# Reading the interface of a minibinder against shikimate kinase

Our target was shikimate kinase from Pseudomonadota: MRLIIIGPMASGKSVVGKKLSKRMGLDFFDTDKQIEKKAGVSISWIFDVEGEKKFREREFEELSNIINYEDSVISTGGGIILREQNRNLLKKGTCIYLETSIQTQLERTMNDKERPLLEGVDDKEETLREIAKFRNPIYESCSDIIIKESNNPNEVVDSIILNLEKRK

Our starting design was a 70-residue minibinder: SSPELEALREELIEKYQEWGSFAEYLMEYEAGFGGGAAEDEHLKRLRAKYAAIKEEYQDFARFYAEQAAQ

Modelled complex:
């Protein structure tokens, strides 16, 4: 059984994926963490030094390796669905889309500090809406199971297991 | 419609994807700071690079719109 978790940033893919793997007795992989481990630096540093195109090449290589493991839960980066080659790899497992509202993404990324004057991603809400406008249809088209958001990761895991049982 | 316009559209999509991806990971990176974000030299460099990527995307989007306006 291969379970693959997709969804936007701050959707809780890693937390949910780890909990799900533990509940079901499956191995756990996180593509972004594997990329960082092999590169020896954070993904933000990979973007800075190598750029987005090179990051996507690393992402495809990692997914290609990980997808061969049986009995696994694979949590992925938000952009994994952008390349067709990755979308084809996702078909090798049961793809689970964690729906996450823009408001929840904002809440999970704005809890660090009240420094509204800091440069960076300005107008985060509009930025997330633009990203979602392009990506959400692709997440939906890739998914076998769509899970409604919850602030309780245990409820998300329960919903995944219930949906997996219904498909059998 | 024309091959040239379609090639520009493909480039626009690539720039859009780069901008969106960088924004996403930068927002996650920023969220990991408990304090001192303004003084982190790596974060300052990432923010400057993001600003350049965003500007390049916005400039290209305007150029594309002018070409597509018939």
């Amino acid at each position: 059984m291969r379970l693959i978790i997709i969804g936007p940033m701050a959707s809780g893919k890693s937390v949910v994926g780890k909990k799900l793997s533990k509940r079901m007795g499956l191995d756990f992989f996180d593509t972004d963490k594997q990329i960082e481990k092999k590169a020896g630096v954070s993904i933000s540093w990979i973007f800075d030094v190598e750029g987005e195109k090179k990051f996507r090449e690393r992402e495809f290589e990692e997914l290609s390796n990980i997808i061969n493991y049986e009995d696994s839960v694979i949590s992925t980066g938000g952009g994994i669905i952008l390349r067709e080659q990755n979308r084809n790899l996702l078909k090798k497992g049961t793809c689970i889309y964690l729906e996450t509202s823009i408001q929840t993404q904002l809440e999970r990324t704005m809890n660090d500090k009240e420094r509204p004057l800091l440069e960076g991603v300005d107008d985060k809400e509009e930025t997330l809406r633009e990203i979602a406008k392009f990506r959400n249809p692709i997440y939906e088209s890739c998914s076998d199971i769509i899970i409604k958001e919850s602030n309780n990761p245990n409820e998300v895991v329960d919903s995944i297991i219930l949906n997996l049982e219904k498909r059998k | 419609s024309s091959p040239e316009l379609e090639a520009l559209r493909e480039e626009l999509i690539e720039k859009y994807q780069e901008w969106g991806s960088f924004a996403e990971y930068l927002m996650e990176y920023e969220a990991g700071f408990g304090g001192g974000a303004a003084e982190d030299e790596h974060l300052k460099r990432l923010r400057a690079k993001y600003a350049a990527i965003k500007e390049e995307y916005q400039d290209f989007a305007r150029f594309y719109a002018e070409q597509a306006a018939q």

Picture the site as three neighboring patches on the target: one around S44, F47 and D48, one at the loop carrying M9, and one along the helix from K124 to R135. The binder's first helix reached all three, while its second lay beside target W45 and D48.

Every structure and outcome here was computed, and none was measured.

## The second helix and the close approach to T127

We began with R47L, on the binder's second helix, where the arginine had no lasting contact with the target. With leucine swapped in, the design ended up a far weaker predicted binder. It could not be placed reliably on the target, and the starting contacts did not explain why.

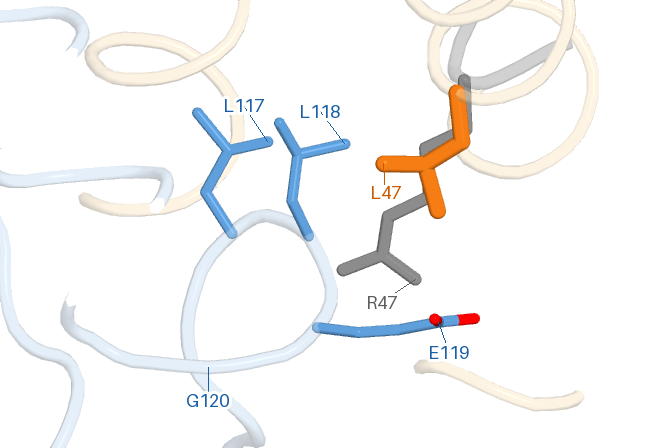
R47L near target L117, L118 and E119, with the old side chain in gray, the new one in orange and target residues in blue. Here and below, any dashes link polar atoms that lie close in one sampled model; some don't hold up in repeat predictions, and the text doesn't count them.

A23N changed a first-helix alanine that only grazed target T127 and I131. Next to the starting design, this variant was predicted to bind worse. The asparagine rested against T127, and a larger, polar group probably fitted poorly so close to the target helix. We kept the alanine.

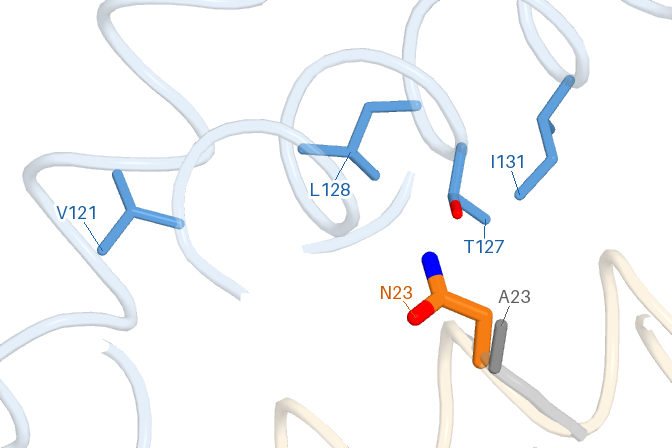
A23N beside target T127, L128 and I131.

E18L+R45M replaced two charged binder residues: E18, which lay against target E52, and R45, which formed a salt bridge with target D48. The computed outcome, relative to the start, was a large loss. No dependable bound structure emerged, and with both mutations made together, neither could take the blame alone.

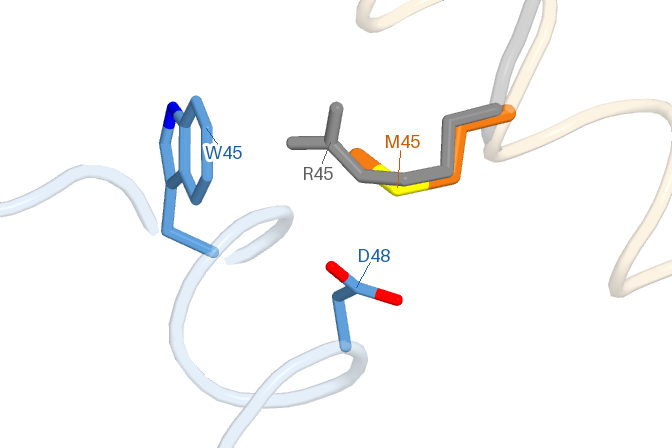
The R45M mutation near target W45 and D48.

What about changing that bridging arginine by itself? With R45N swapped in, predicted binding ended up much like that of the start. The asparagine made no steady contact, while binder H42 gained a hydrogen bond to target S44. The salt bridge therefore looked dispensable, which suggested that its loss alone had not caused the previous result. The starting design stayed.

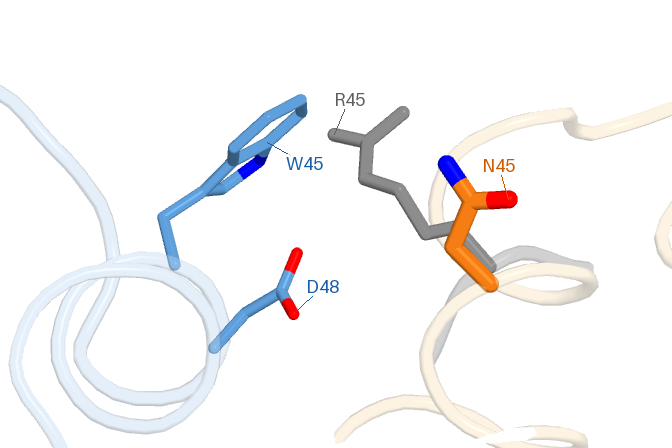
R45N near target W45 and D48.

## The M9 loop and the F134 helix

E24I changed a binder glutamate that touched target M9, hydrogen-bonded to its backbone and paired with target R135. Next to the start, the variant was predicted to bind about equally well. Isoleucine packed against target M9 and I131, so nonpolar contact may have offset the lost polar bonds. Elsewhere, binder S21 gained a hydrogen bond to target E52, and binder Y25 let go of target D32. We kept E24.

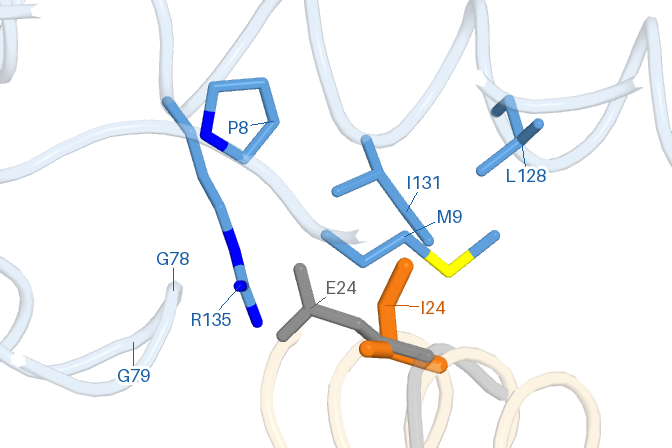
E24I among target M9, I131 and R135.

Y16Q replaced a binder tyrosine that leaned on target E130 and F134 and hydrogen-bonded to the E130 backbone. The predicted outcome against the start was a gain, making this the best design so far. Glutamine kept only the F134 contact, but binder E24 now reached target I131, the backbone of binder F33 bonded to target N111, and binder H42 bonded to target S44. Perhaps removing the bulky ring let the whole binder settle more comfortably.

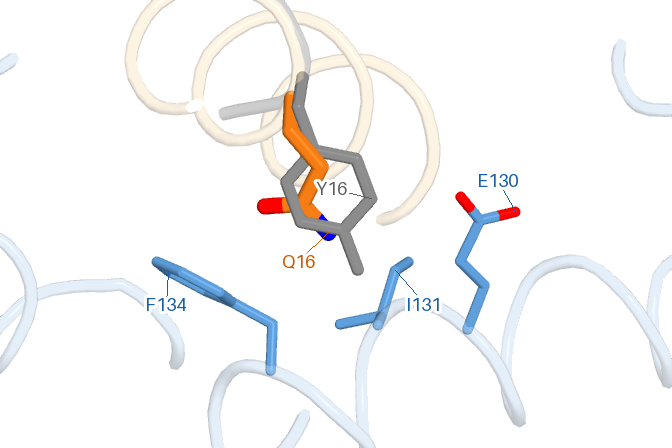
Y16Q beside target E130, I131 and F134.

On that background came W19H, at a binder tryptophan spread across target T127, E130 and I131. With histidine swapped in, modelled binding ended up far weaker, and the mutation was dropped. There was no trustworthy complex to inspect, but the smaller, more polar ring likely could not cover the same surface.

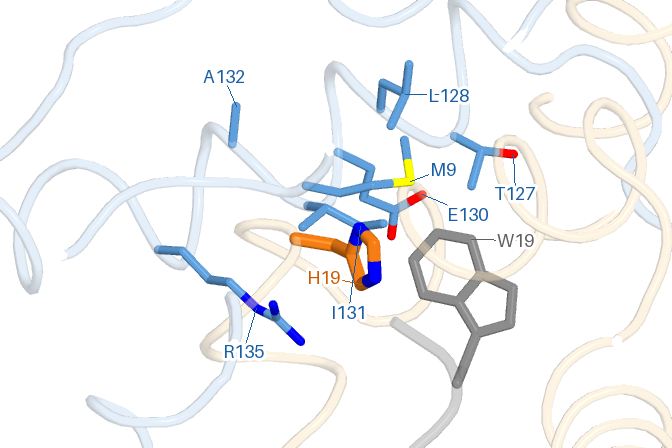
W19H, laid onto the earlier design's pose, near target T127, E130 and I131.

Q17I+D40M changed binder Q17, which touched target L82 and F134, and binder D40, which had no regular partner on the target. Next to the best design so far, this variant was predicted to bind better, and both mutations were carried forward. I17 touched the same residues, M40 found no steady partner either, and binder E24 lost its contact with target I131. Those contacts did not account for the gain or reveal which mutation mattered.

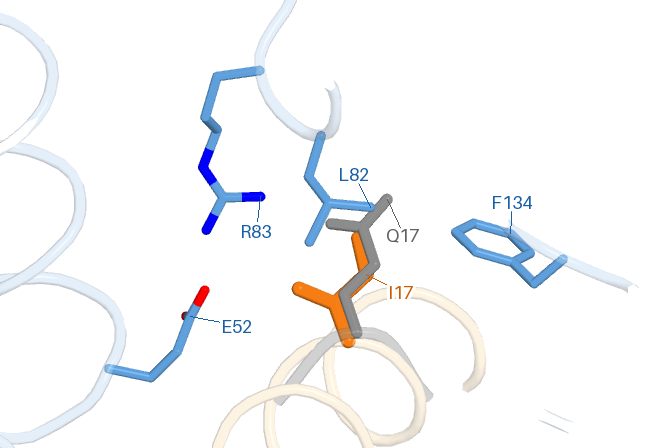
The Q17I mutation beside target L82 and F134.

## The surfaces around L128 and F47

M27R changed a binder methionine nestled among target M9, K124, T127 and L128. The computed outcome, against the best design so far, was a large loss. No convincing bound arrangement was found. A positive charge was plausibly unwelcome beside K124 and the nonpolar M9 and L128.

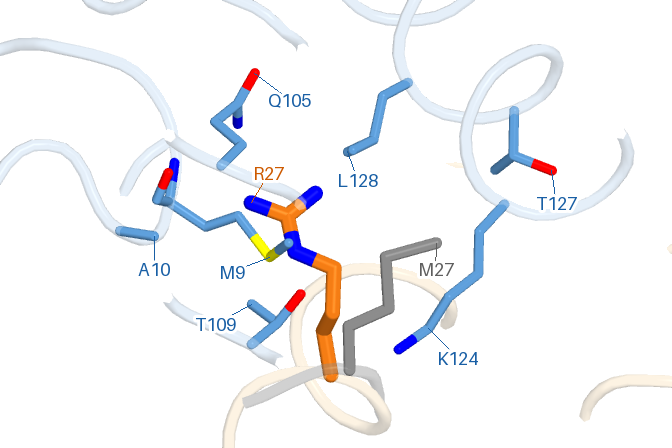
M27R, laid onto the earlier design's pose, among target M9, K124, T127 and L128.

Y25F removed the hydroxyl from a binder tyrosine that hydrogen-bonded to target D32 and packed against D32, I43, F47 and F55. With phenylalanine swapped in, predicted binding ended up about the same, so the tyrosine stayed. The new ring touched target I43, S44 and F47. Binder S21 shifted from target F47 to E52, and binder K49 lost a salt bridge to target D48. The bond to D32 apparently offered little net benefit.

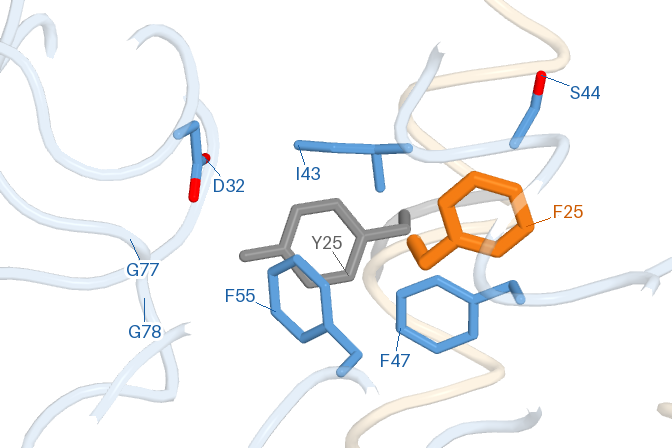
Y25F among target D32, I43, S44 and F47.

M27F returned us to the binder methionine among target M9, K124, T127 and L128. Next to the best design so far, this variant was expected to bind about equally well, and it was not adopted. Phenylalanine kept the same neighbors, suggesting room for another nonpolar shape. Around it, binder E24 moved its hydrogen bond from the backbone of target M9 to that of G78, binder Y50 bonded to target T127, and binder W19 lost touch with target I131.

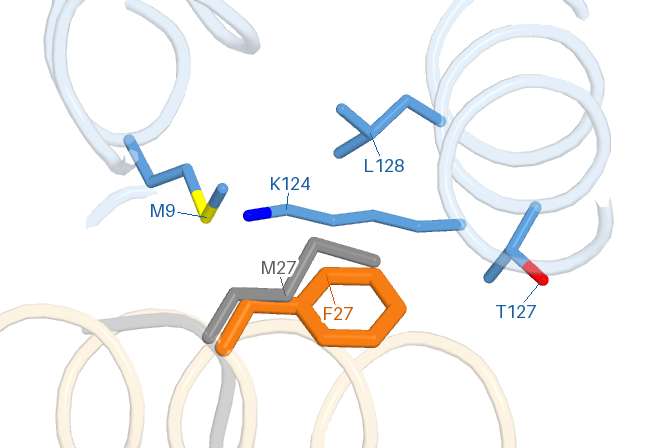
M27F among target M9, K124, T127 and L128.

M27L+Y29T changed that methionine again, along with a binder tyrosine resting on target S44. The predicted outcome, against the best design so far, was a wash, and neither mutation was kept. Leucine held on to target M9, K124 and L128 and traded T127 for V121, while threonine hydrogen-bonded to S44. This also fitted a nonpolar preference at position 27, though the two mutations could have offset each other.

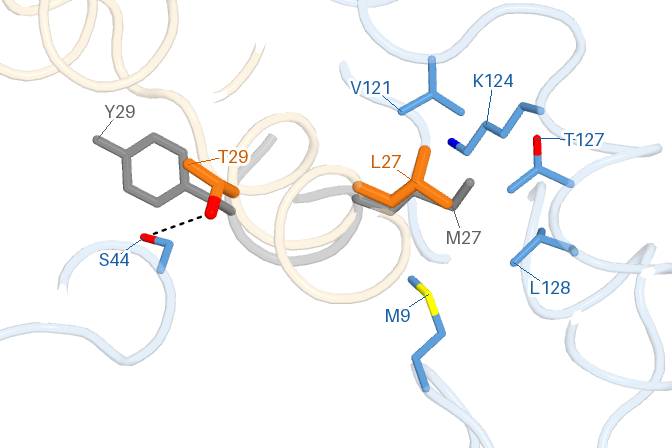
M27L+Y29T with target M9, S44, V121, K124 and L128.

## From L82 across to the M9 loop

I17D put a charge where the binder's isoleucine met target L82 and F134. With aspartate swapped in, modelled binding ended up much like that of the best design so far. Aspartate touched only L82, and binder E24 regained target I131. We kept I17, but the earlier gain from Q17I+D40M seemed not to require a hydrophobic residue here.

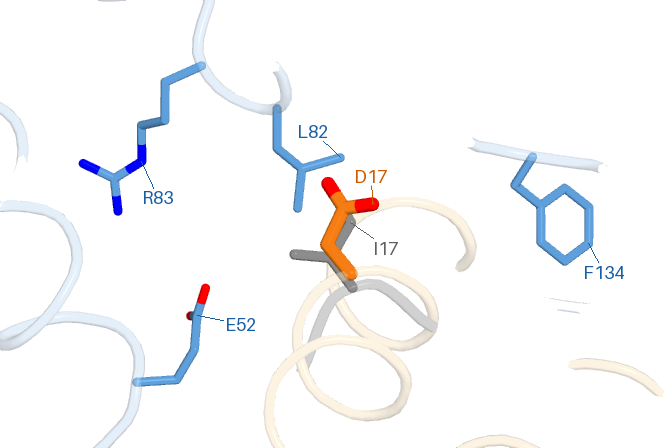
I17D near target L82, R83 and F134.

Y25M revisited the binder tyrosine that contacted target D32, I43, F47 and F55. Next to the best design so far, this variant was predicted to bind better, and it took the lead. Methionine lay against target S44 and F47. Binder S21 gained packing and a hydrogen bond with target E52, while binder E24 reached target I131 and lost its bond to the M9 backbone. Phenylalanine had also given up D32, without a gain, so the advantage may have come from methionine's slimmer, more flexible shape.

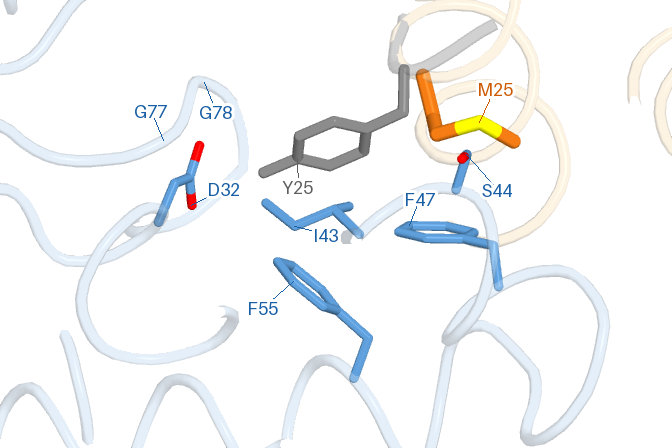
Y25M among target D32, S44, F47 and F55.

Q16H changed the binder glutamine that sat against target F134. The computed outcome, compared with the design now carrying M25, was a wash, and glutamine stayed. Histidine kept the F134 contact, although binder S21 lost its hydrogen bond to target E52. Position 16 seemed content with either of these polar side chains, both smaller than tyrosine.

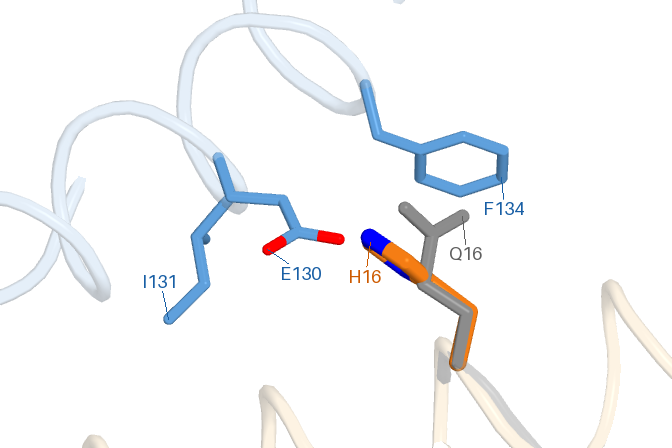
Q16H beside target E130, I131 and F134.

E28R reversed the charge of a binder residue lying against target M9. With arginine swapped in, predicted binding ended up about level with the best design so far, so we kept glutamate. Arginine still touched M9, while binder S21 lost its hydrogen bonds to target E52 and R135, and binder E24 left target I131. The M9 contact probably relied on the side chain's carbon stem more than its charge.

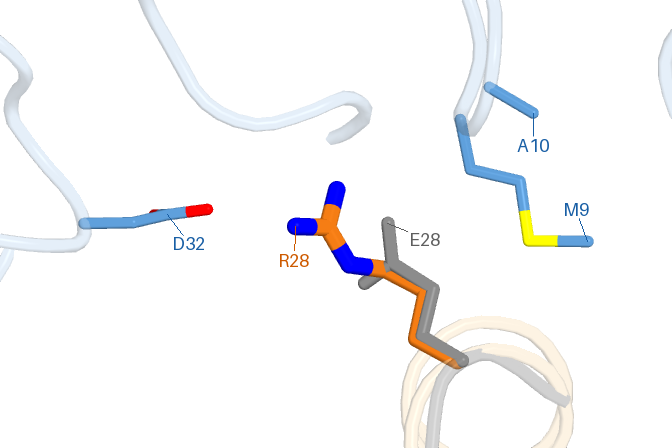
E28R near target M9, A10 and D32.

## The whole interface

The best design overall carried Y16Q+Q17I+Y25M+D40M. It was predicted to bind far better than the start, and its interface was modelled with confidence.

Its sequence was: SSPELEALREELIEKQIEWGSFAEMLMEYEAGFGGGAAEMEHLKRLRAKYAAIKEEYQDFARFYAEQAAQ

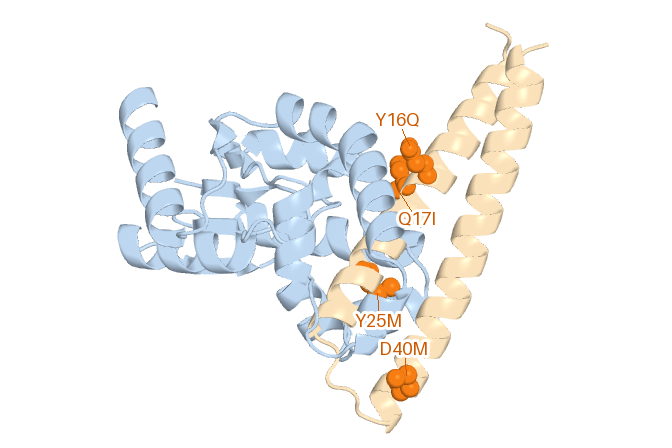
The final complex, with the target in pale blue, the binder in pale orange and side chains that differ from the start as orange spheres.

So what did this target want? The predictions favored a first helix with substantial nonpolar anchors: a broad ring at binder position 19 over target T127, E130 and I131, a hydrophobic side chain at 27 against target M9 and L128, and flexible methionine at 25 beside target F47. They preferred small alanine to asparagine at 23, and a medium-sized polar residue to tyrosine at 16.

Polar contacts surrounded those anchors, with binder S21 bonding to target E52, R56 and R135, and binder K49 pairing with target D48, though neither position was varied. Binder positions 17, 24, 28 and 45 each tolerated a quite different side chain. Binder R47, which touched target E119 in the final complex, was worth keeping.

The predictions argued against shrinking binder W19 to histidine, putting a positive charge at 27, placing leucine at 47, or combining E18L with R45M.